Side-chain substitutions in a minibinder against a Haloterrigena DUF7344 protein

The target is a DUF7344 domain-containing protein from Haloterrigena.

Target sequence: MTECPIVNRNDVEVCSCTAGNVLRLLSNARRRTVVSVLERSERDSMDVDRLVSTLADEHTDMSAETWKMELHHRHLPALEDGDVIEYDSRSGTVRYYRCKLIADVLAAVEANCSRR

Starting binder sequence: SIWEELKNYSWYEVYLSFVKDQGVSDEEIRKYYREIDRLEDEGYSDVEQMKKLVELFKEDGYDFEDFFKRYVRRNQ

In silico complex, binder last:
Amino acid sequence: MTECPIVNRNDVEVCSCTAGNVLRLLSNARRRTVVSVLERSERDSMDVDRLVSTLADEHTDMSAETWKMELHHRHLPALEDGDVIEYDSRSGTVRYYRCKLIADVLAAVEANCSRR
Amino acid sequence: SIWEELKNYSWYEVYLSFVKDQGVSDEEIRKYYREIDRLEDEGYSDVEQMKKLVELFKEDGYDFEDFFKRYVRRNQ
């Protein structure tokens, strides 16, 4: 479990595990789905292509191509701006910074709401 | 209107086809998604979000209505 502050790959101290940041990022249902996949992974890093295939396999309301477009242009930028992930476009790898508050919010939404 | 016809299609797939057809840059696509996120936060309906997004396309020099007429013909 990652605690704040963390030192990112650019040697900058950041803290993403705040109420305002987490609630803002997790207000979008499809973004919650993305983060849930990252949270379930036993590793802190995941290939974006694997993330796309997992999303498309589990959530058939959008094609893999549409998930990929939304991921690259909507969700990864938002999550990176919130310091929850780091995306390396050269390797295609997403590094996820775990946060207890994110896990708890996701669990609470799943326990009380099935979908948005 | 085009809004009534849009109900017959997946907005996500129409939007994807539009950005490919018009050659919309990655930076513009990110701008459009930032606007969609803002509108969702402000509580706008899906229809109002689409209308506002189409206005933004027009401001950026894209003709969504012409594209969508072609899209409908291709998918009939």

All structures and binding effects described here are computed predictions that still require experimental confirmation.

1. Y33R, made in the starting binder, is expected to reduce affinity. Y33, in the binder's third helix, packs against target M69, E70, H73 and R74, whereas the arginine variant cannot be placed on the target with confidence. A flexible cation probably replaces the broad ring poorly, especially beside the positive charge of target R74. The starting design remains the parent.

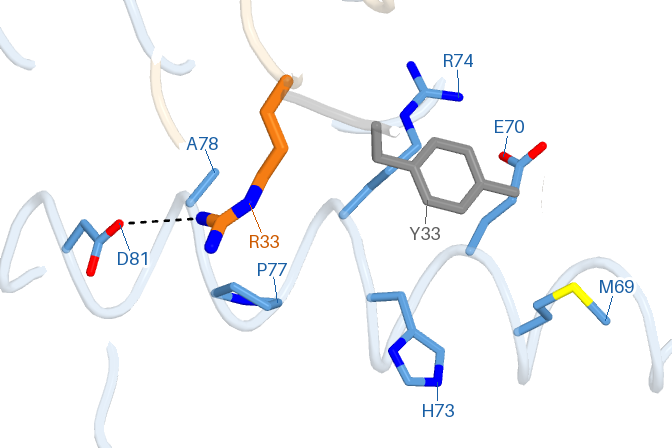
Y33R with target M69, E70, H73 and R74, showing the old side chain in gray, the new one in orange and target residues in blue. In every panel, a dashed line is a polar contact in that particular model; the text counts only contacts that most of the models share.

2. K20R/D37F is expected to reduce affinity sharply. In the parent, K20 in the second helix forms a salt bridge with target E65, and D37 in the third pairs with target R31 and R74. The variant has no reliable binding mode and is discarded. Since arginine preserves the charge at 20, removing the acid at 37 is the likelier cause, although the two effects cannot be separated.

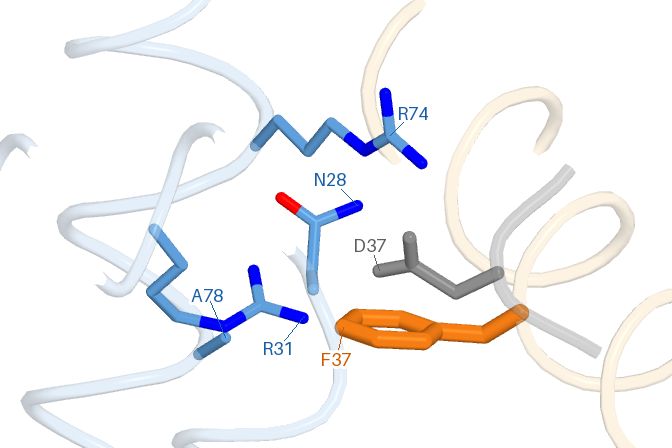
D37F near target N28, R31 and R74, with the variant laid onto the earlier design's pose.

3. E13Y is expected to leave affinity essentially unchanged. The glutamate, in the binder's second helix, hydrogen-bonds to target S63 and T66; the tyrosine only grazes target D61 and M62. Binder Y12 switches its hydrogen bond from target R30 to E70, on which it also packs, while binder Y15 and L16 lose contact with target M69 and E65, respectively. The rearrangement may offset the losses, and the parent stands.

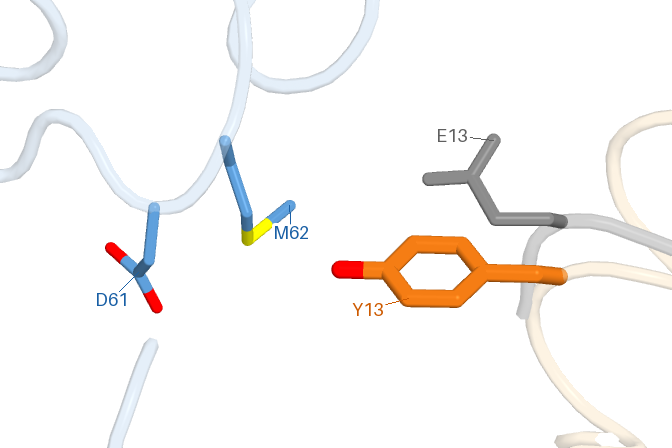
E13Y beside target D61 and M62, with the old binder laid onto the new pose.

4. With E40Q, affinity is expected to fall. Binder E40, in the third helix, hydrogen-bonds to target N28 and forms a salt bridge with target R74, but the variant's position on the target is uncertain. Glutamine keeps the size and hydrogen-bonding ability of glutamate, which suggests that the negative charge is what matters. E40 is retained.

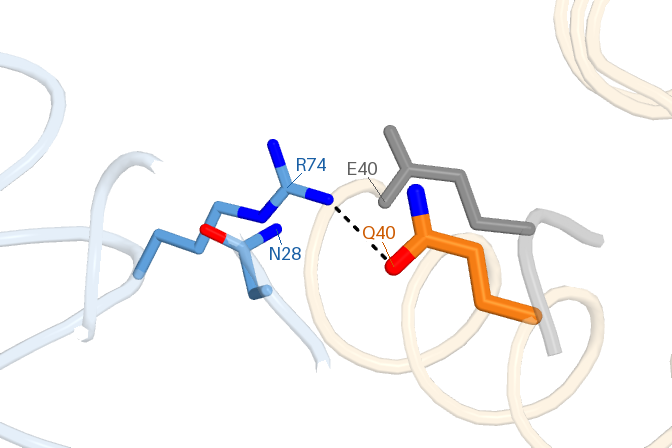
E40Q with target N28 and R74.

5. I36M is expected to enhance affinity. Isoleucine at this third-helix position makes only marginal contact with target R74, whereas methionine packs against it. The unbranched, flexible side chain presumably reaches the arginine more easily, adding nonpolar contact with a residue already engaged by binder Y33, D37 and E40. This variant becomes the parent.

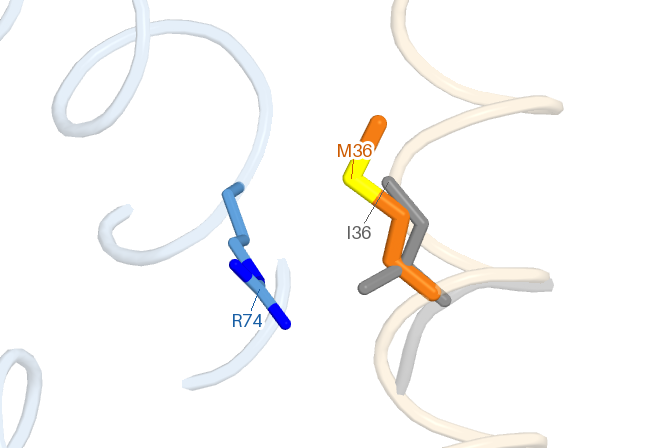
I36M next to target R74.

6. For E13T/D37V, a large reduction in affinity is expected. Parent E13 hydrogen-bonds to target S63, including its backbone, and to T66, while D37 forms salt bridges with target R31 and R74. No dependable complex emerges, and the pair is rejected. The earlier tolerance of E13Y points toward position 37, though threonine could carry its own cost, and both new residues are β-branched and less suited to helices.

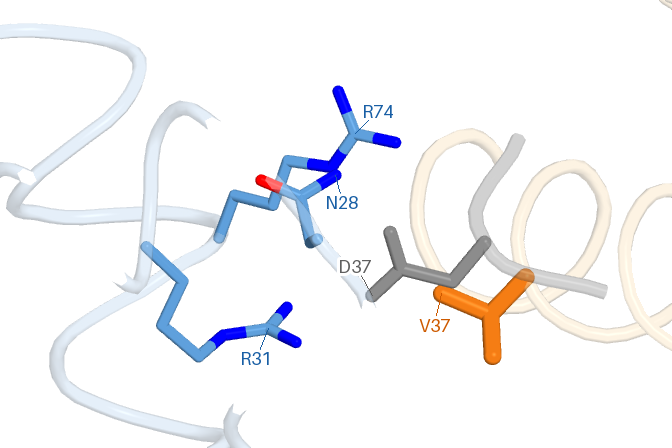
D37V near target N28, R31 and R74, with the variant laid onto the earlier design's pose.

7. Y33Q is expected to reduce affinity greatly. The tyrosine's packing across target M69, E70, H73 and R74 gives way to a complex that cannot be modelled confidently. Because neutral glutamine and charged arginine both fare badly, charge repulsion alone is an insufficient explanation. The site more probably needs the flat aromatic surface, and Y33 stays.

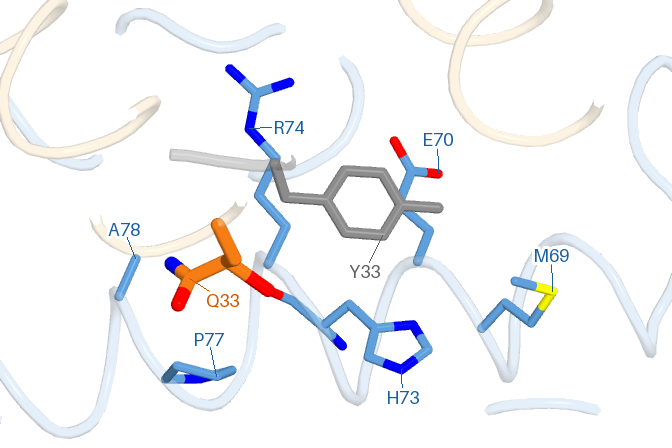
Y33Q with target M69, E70, H73 and R74.

8. K20L/R30L is expected to lower affinity substantially. In the parent, K20 pairs with target E65, and binder R30, in the third helix, both packs on and hydrogen-bonds to target H73. Leucine side chains can form neither polar interaction, which may explain why the variant finds no well-defined placement. Neither substitution can be blamed individually, and neither is kept.

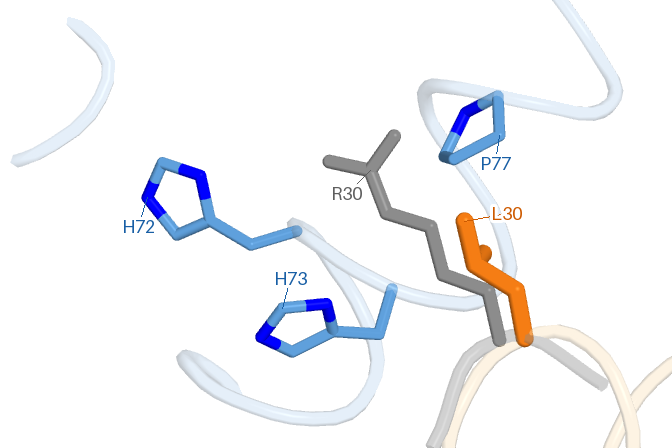
Binder R30L near target H72, H73 and P77, with the variant laid onto the earlier design's pose.

9. Affinity is expected to decrease with Y15L/V19L. Both parent residues lie in the second helix and pack on target M69, but neither leucine maintains a steady contact with the target. Binder D26 also loses its packing on target H73, and binder R30 its packing and hydrogen bond, while E40 gains packing on target N28. Shape around M69 appears to matter beyond hydrophobicity, and the parent is unchanged.

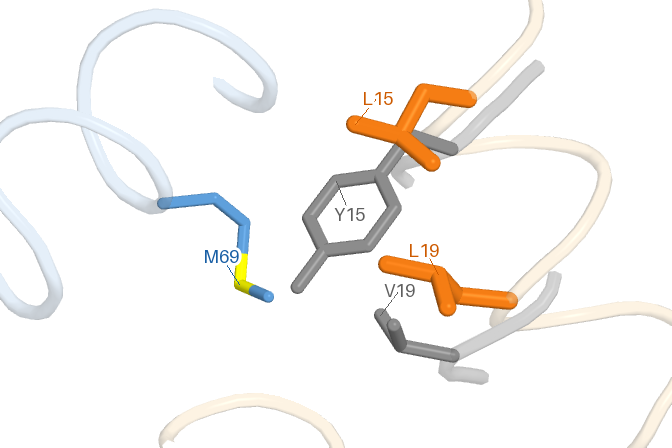
Y15L/V19L beside target M69.

10. L16Y is expected to enhance affinity markedly. Tyrosine, in the second helix, packs on the same target residues as leucine, E65, T66 and M69, but its ring plausibly covers this partly polar patch more fully. Binder E13 gains packing on target M62, and binder I29 on target M69. The salt bridge between binder K20 and target E65 disappears and so seems dispensable here. L16Y joins I36M in the parent.

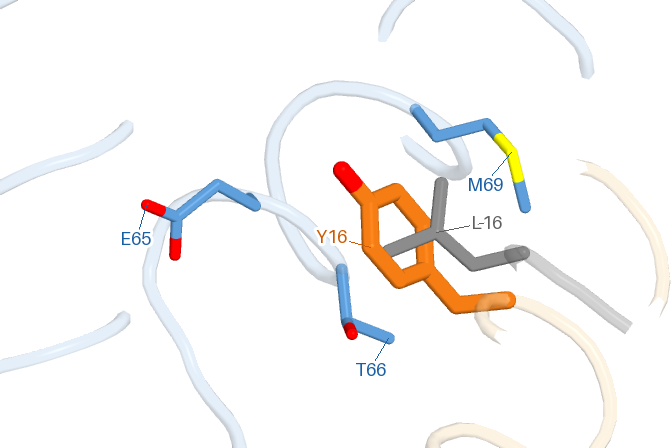
L16Y with target E65, T66 and M69.

11. S10E/Y15F is expected to increase affinity. In the loop before the binder's second helix, S10 only brushes target M62; the longer glutamate packs on it, at the price of approaching the like-charged target D61. F15 preserves the tyrosine's packing on target M69, suggesting that the hydroxyl is unnecessary. The benefit cannot be assigned to either substitution alone, and both are carried forward.

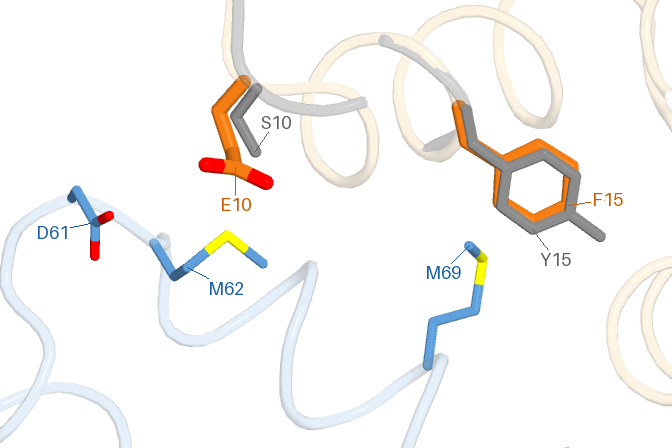
S10E/Y15F with target D61, M62 and M69.

12. Y12E is expected to enhance affinity. Y12, in the second helix, packs on target R30, M62 and E70. Glutamate keeps the packing on R30 and M62 and adds a salt bridge to that arginine, although it sits near the negative E70 and binder E13 loses its packing on M62. A smaller polar residue may suit this charged region better than a bulky ring. The variant becomes the parent.

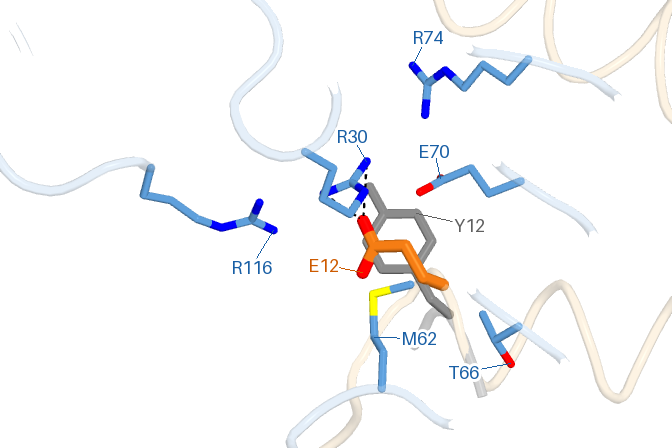
Y12E among target R30, M62, T66, E70 and R74.

13. For Y16R, the expectation is reduced affinity. Arginine still packs on target T66 and M69 and forms a salt bridge with target E70, but leaves E65 and approaches the positive target R30. Binder E12 loses its packing on target R30 and M62 while gaining a salt bridge to R74. Binder D26 gains a hydrogen bond to target H73, and E10 is no longer close to target D61. These changes apparently cannot repay the loss of the ring's fit, so Y16 is kept.

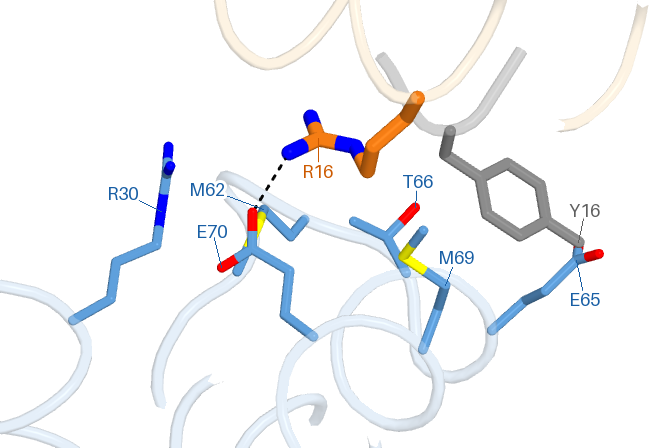
Y16R with target R30, E65, T66, M69 and E70.

14. G23K is expected to have no appreciable effect on affinity. The position lies in the loop between the binder's second and third helices, where neither glycine nor lysine contacts the target consistently. The added charge thus seems to have no partner, and the substitution is not adopted.

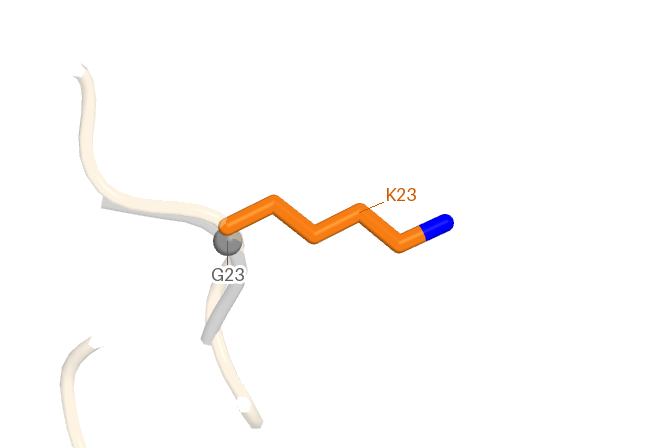
G23K, with no target residue close enough to be drawn.

15. With E12S, affinity is expected to stay about the same. Serine gives up the glutamate's salt bridge and packing with target R30, but hydrogen-bonds to target R30 and E70 and still packs on M62. Binder E10 now pairs with target R30. That replacement, with relief of the repulsion near E70, may balance the loss. The parent keeps E12.

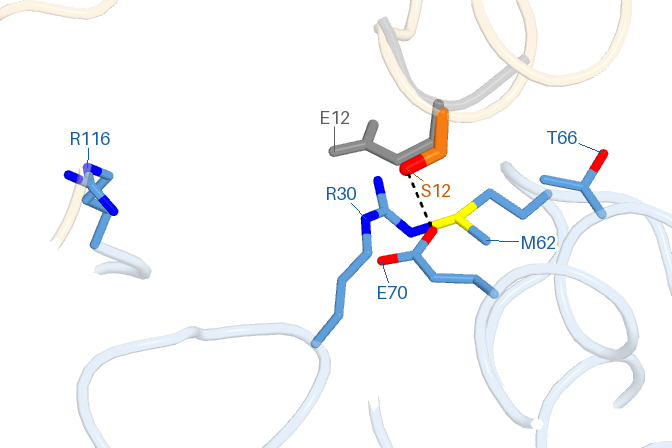
E12S among target R30, M62, T66 and E70.

16. Y16W is expected to reduce affinity severely. Like tyrosine, tryptophan packs on target E65, T66 and M69, and it adds a hydrogen bond to E65. Binder E10 and K20 gain salt bridges to target R30 and E65, respectively. However, binder V19 and I29 lose their packing on target M69, and binder R30 its hydrogen bond to H73. The larger ring probably prevents its neighbours from seating closely, and it is rejected.

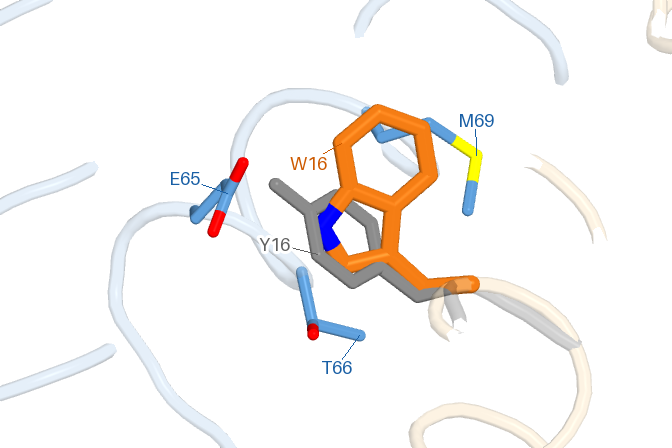
Y16W with target E65, T66 and M69.

17. Binder R30T is expected to change affinity little. Threonine retains a hydrogen bond to target H73 but loses the arginine's packing against it. Length and positive charge therefore appear unnecessary at this position, leaving open whether the hydrogen bond is required. The parent is retained.

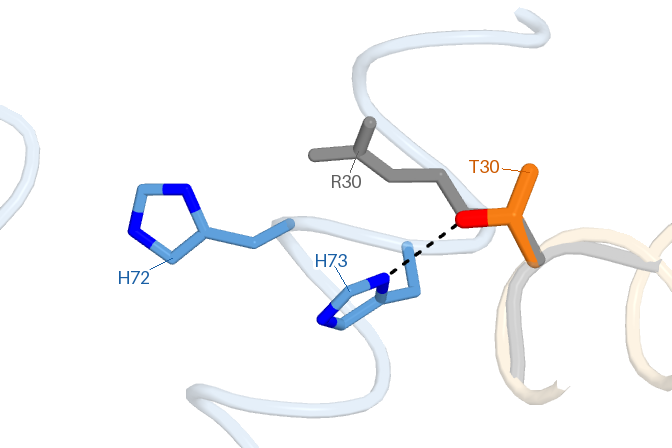
Binder R30T beside target H72 and H73.

18. E12T is expected to leave affinity much as it is. Threonine packs on target R30 and M62 without the glutamate's salt bridge or its repulsion from target E70. As serine and threonine both match glutamate, the advantage over tyrosine probably owes more to reduced bulk than to charge. E12 remains.

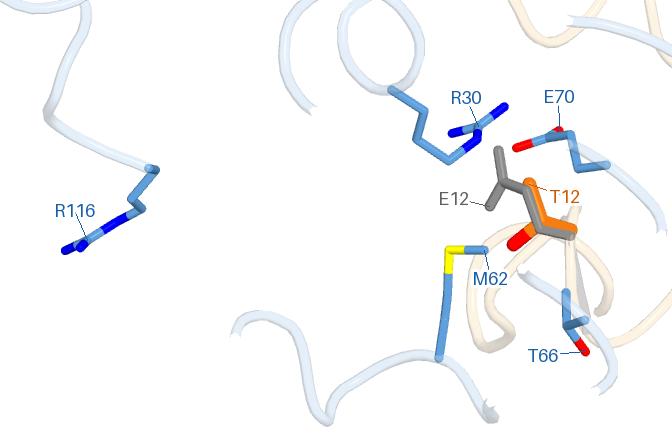
E12T among target R30, M62, T66 and E70.

The best design is variant 12, which carries S10E/Y12E/Y15F/L16Y/I36M. It has a confidently modelled interface and is expected to bind much more strongly than the starting design.

Final binder sequence: SIWEELKNYEWEEVFYSFVKDQGVSDEEIRKYYREMDRLEDEGYSDVEQMKKLVELFKEDGYDFEDFFKRYVRRNQ

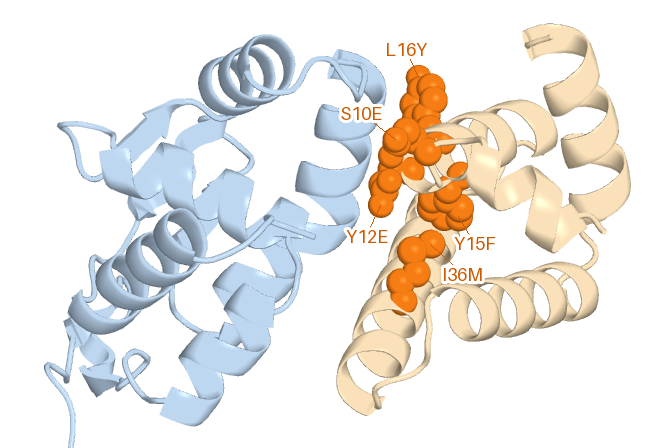
The final complex, with the target in pale blue, the binder in pale orange and side chains that differ from the start as orange spheres.

The predictions favor a binder that surrounds target M69 with well-fitted aromatic and aliphatic side chains: F15, Y16, V19, I29 and Y33. Tyrosine is the best residue tried at both 16 and 33, with the packing of Y33 extending to target H73 and R74. They also favor acids at binder 37 and 40, facing target R31, R74 and N28, although only the acid at 40 is tested alone. Methionine is preferred to isoleucine at 36, even though its packing on R74 is not evident in the final model.

Near target R30 and M62, binder position 12 is best served by a modestly sized polar residue, whether glutamate, serine or threonine. E10 is supported only together with F15. Binder positions 13 and 30 make hydrogen bonds but tolerate tyrosine and threonine, respectively, and lysine at 23 is neutral. The changes to avoid are arginine or tryptophan at 16, loss of the ring at 33, neutralizing 40 and probably 37, and paired leucines at 15 and 19 or at 20 and 30. In these models, new salt bridges do not compensate for disrupted packing around target M69.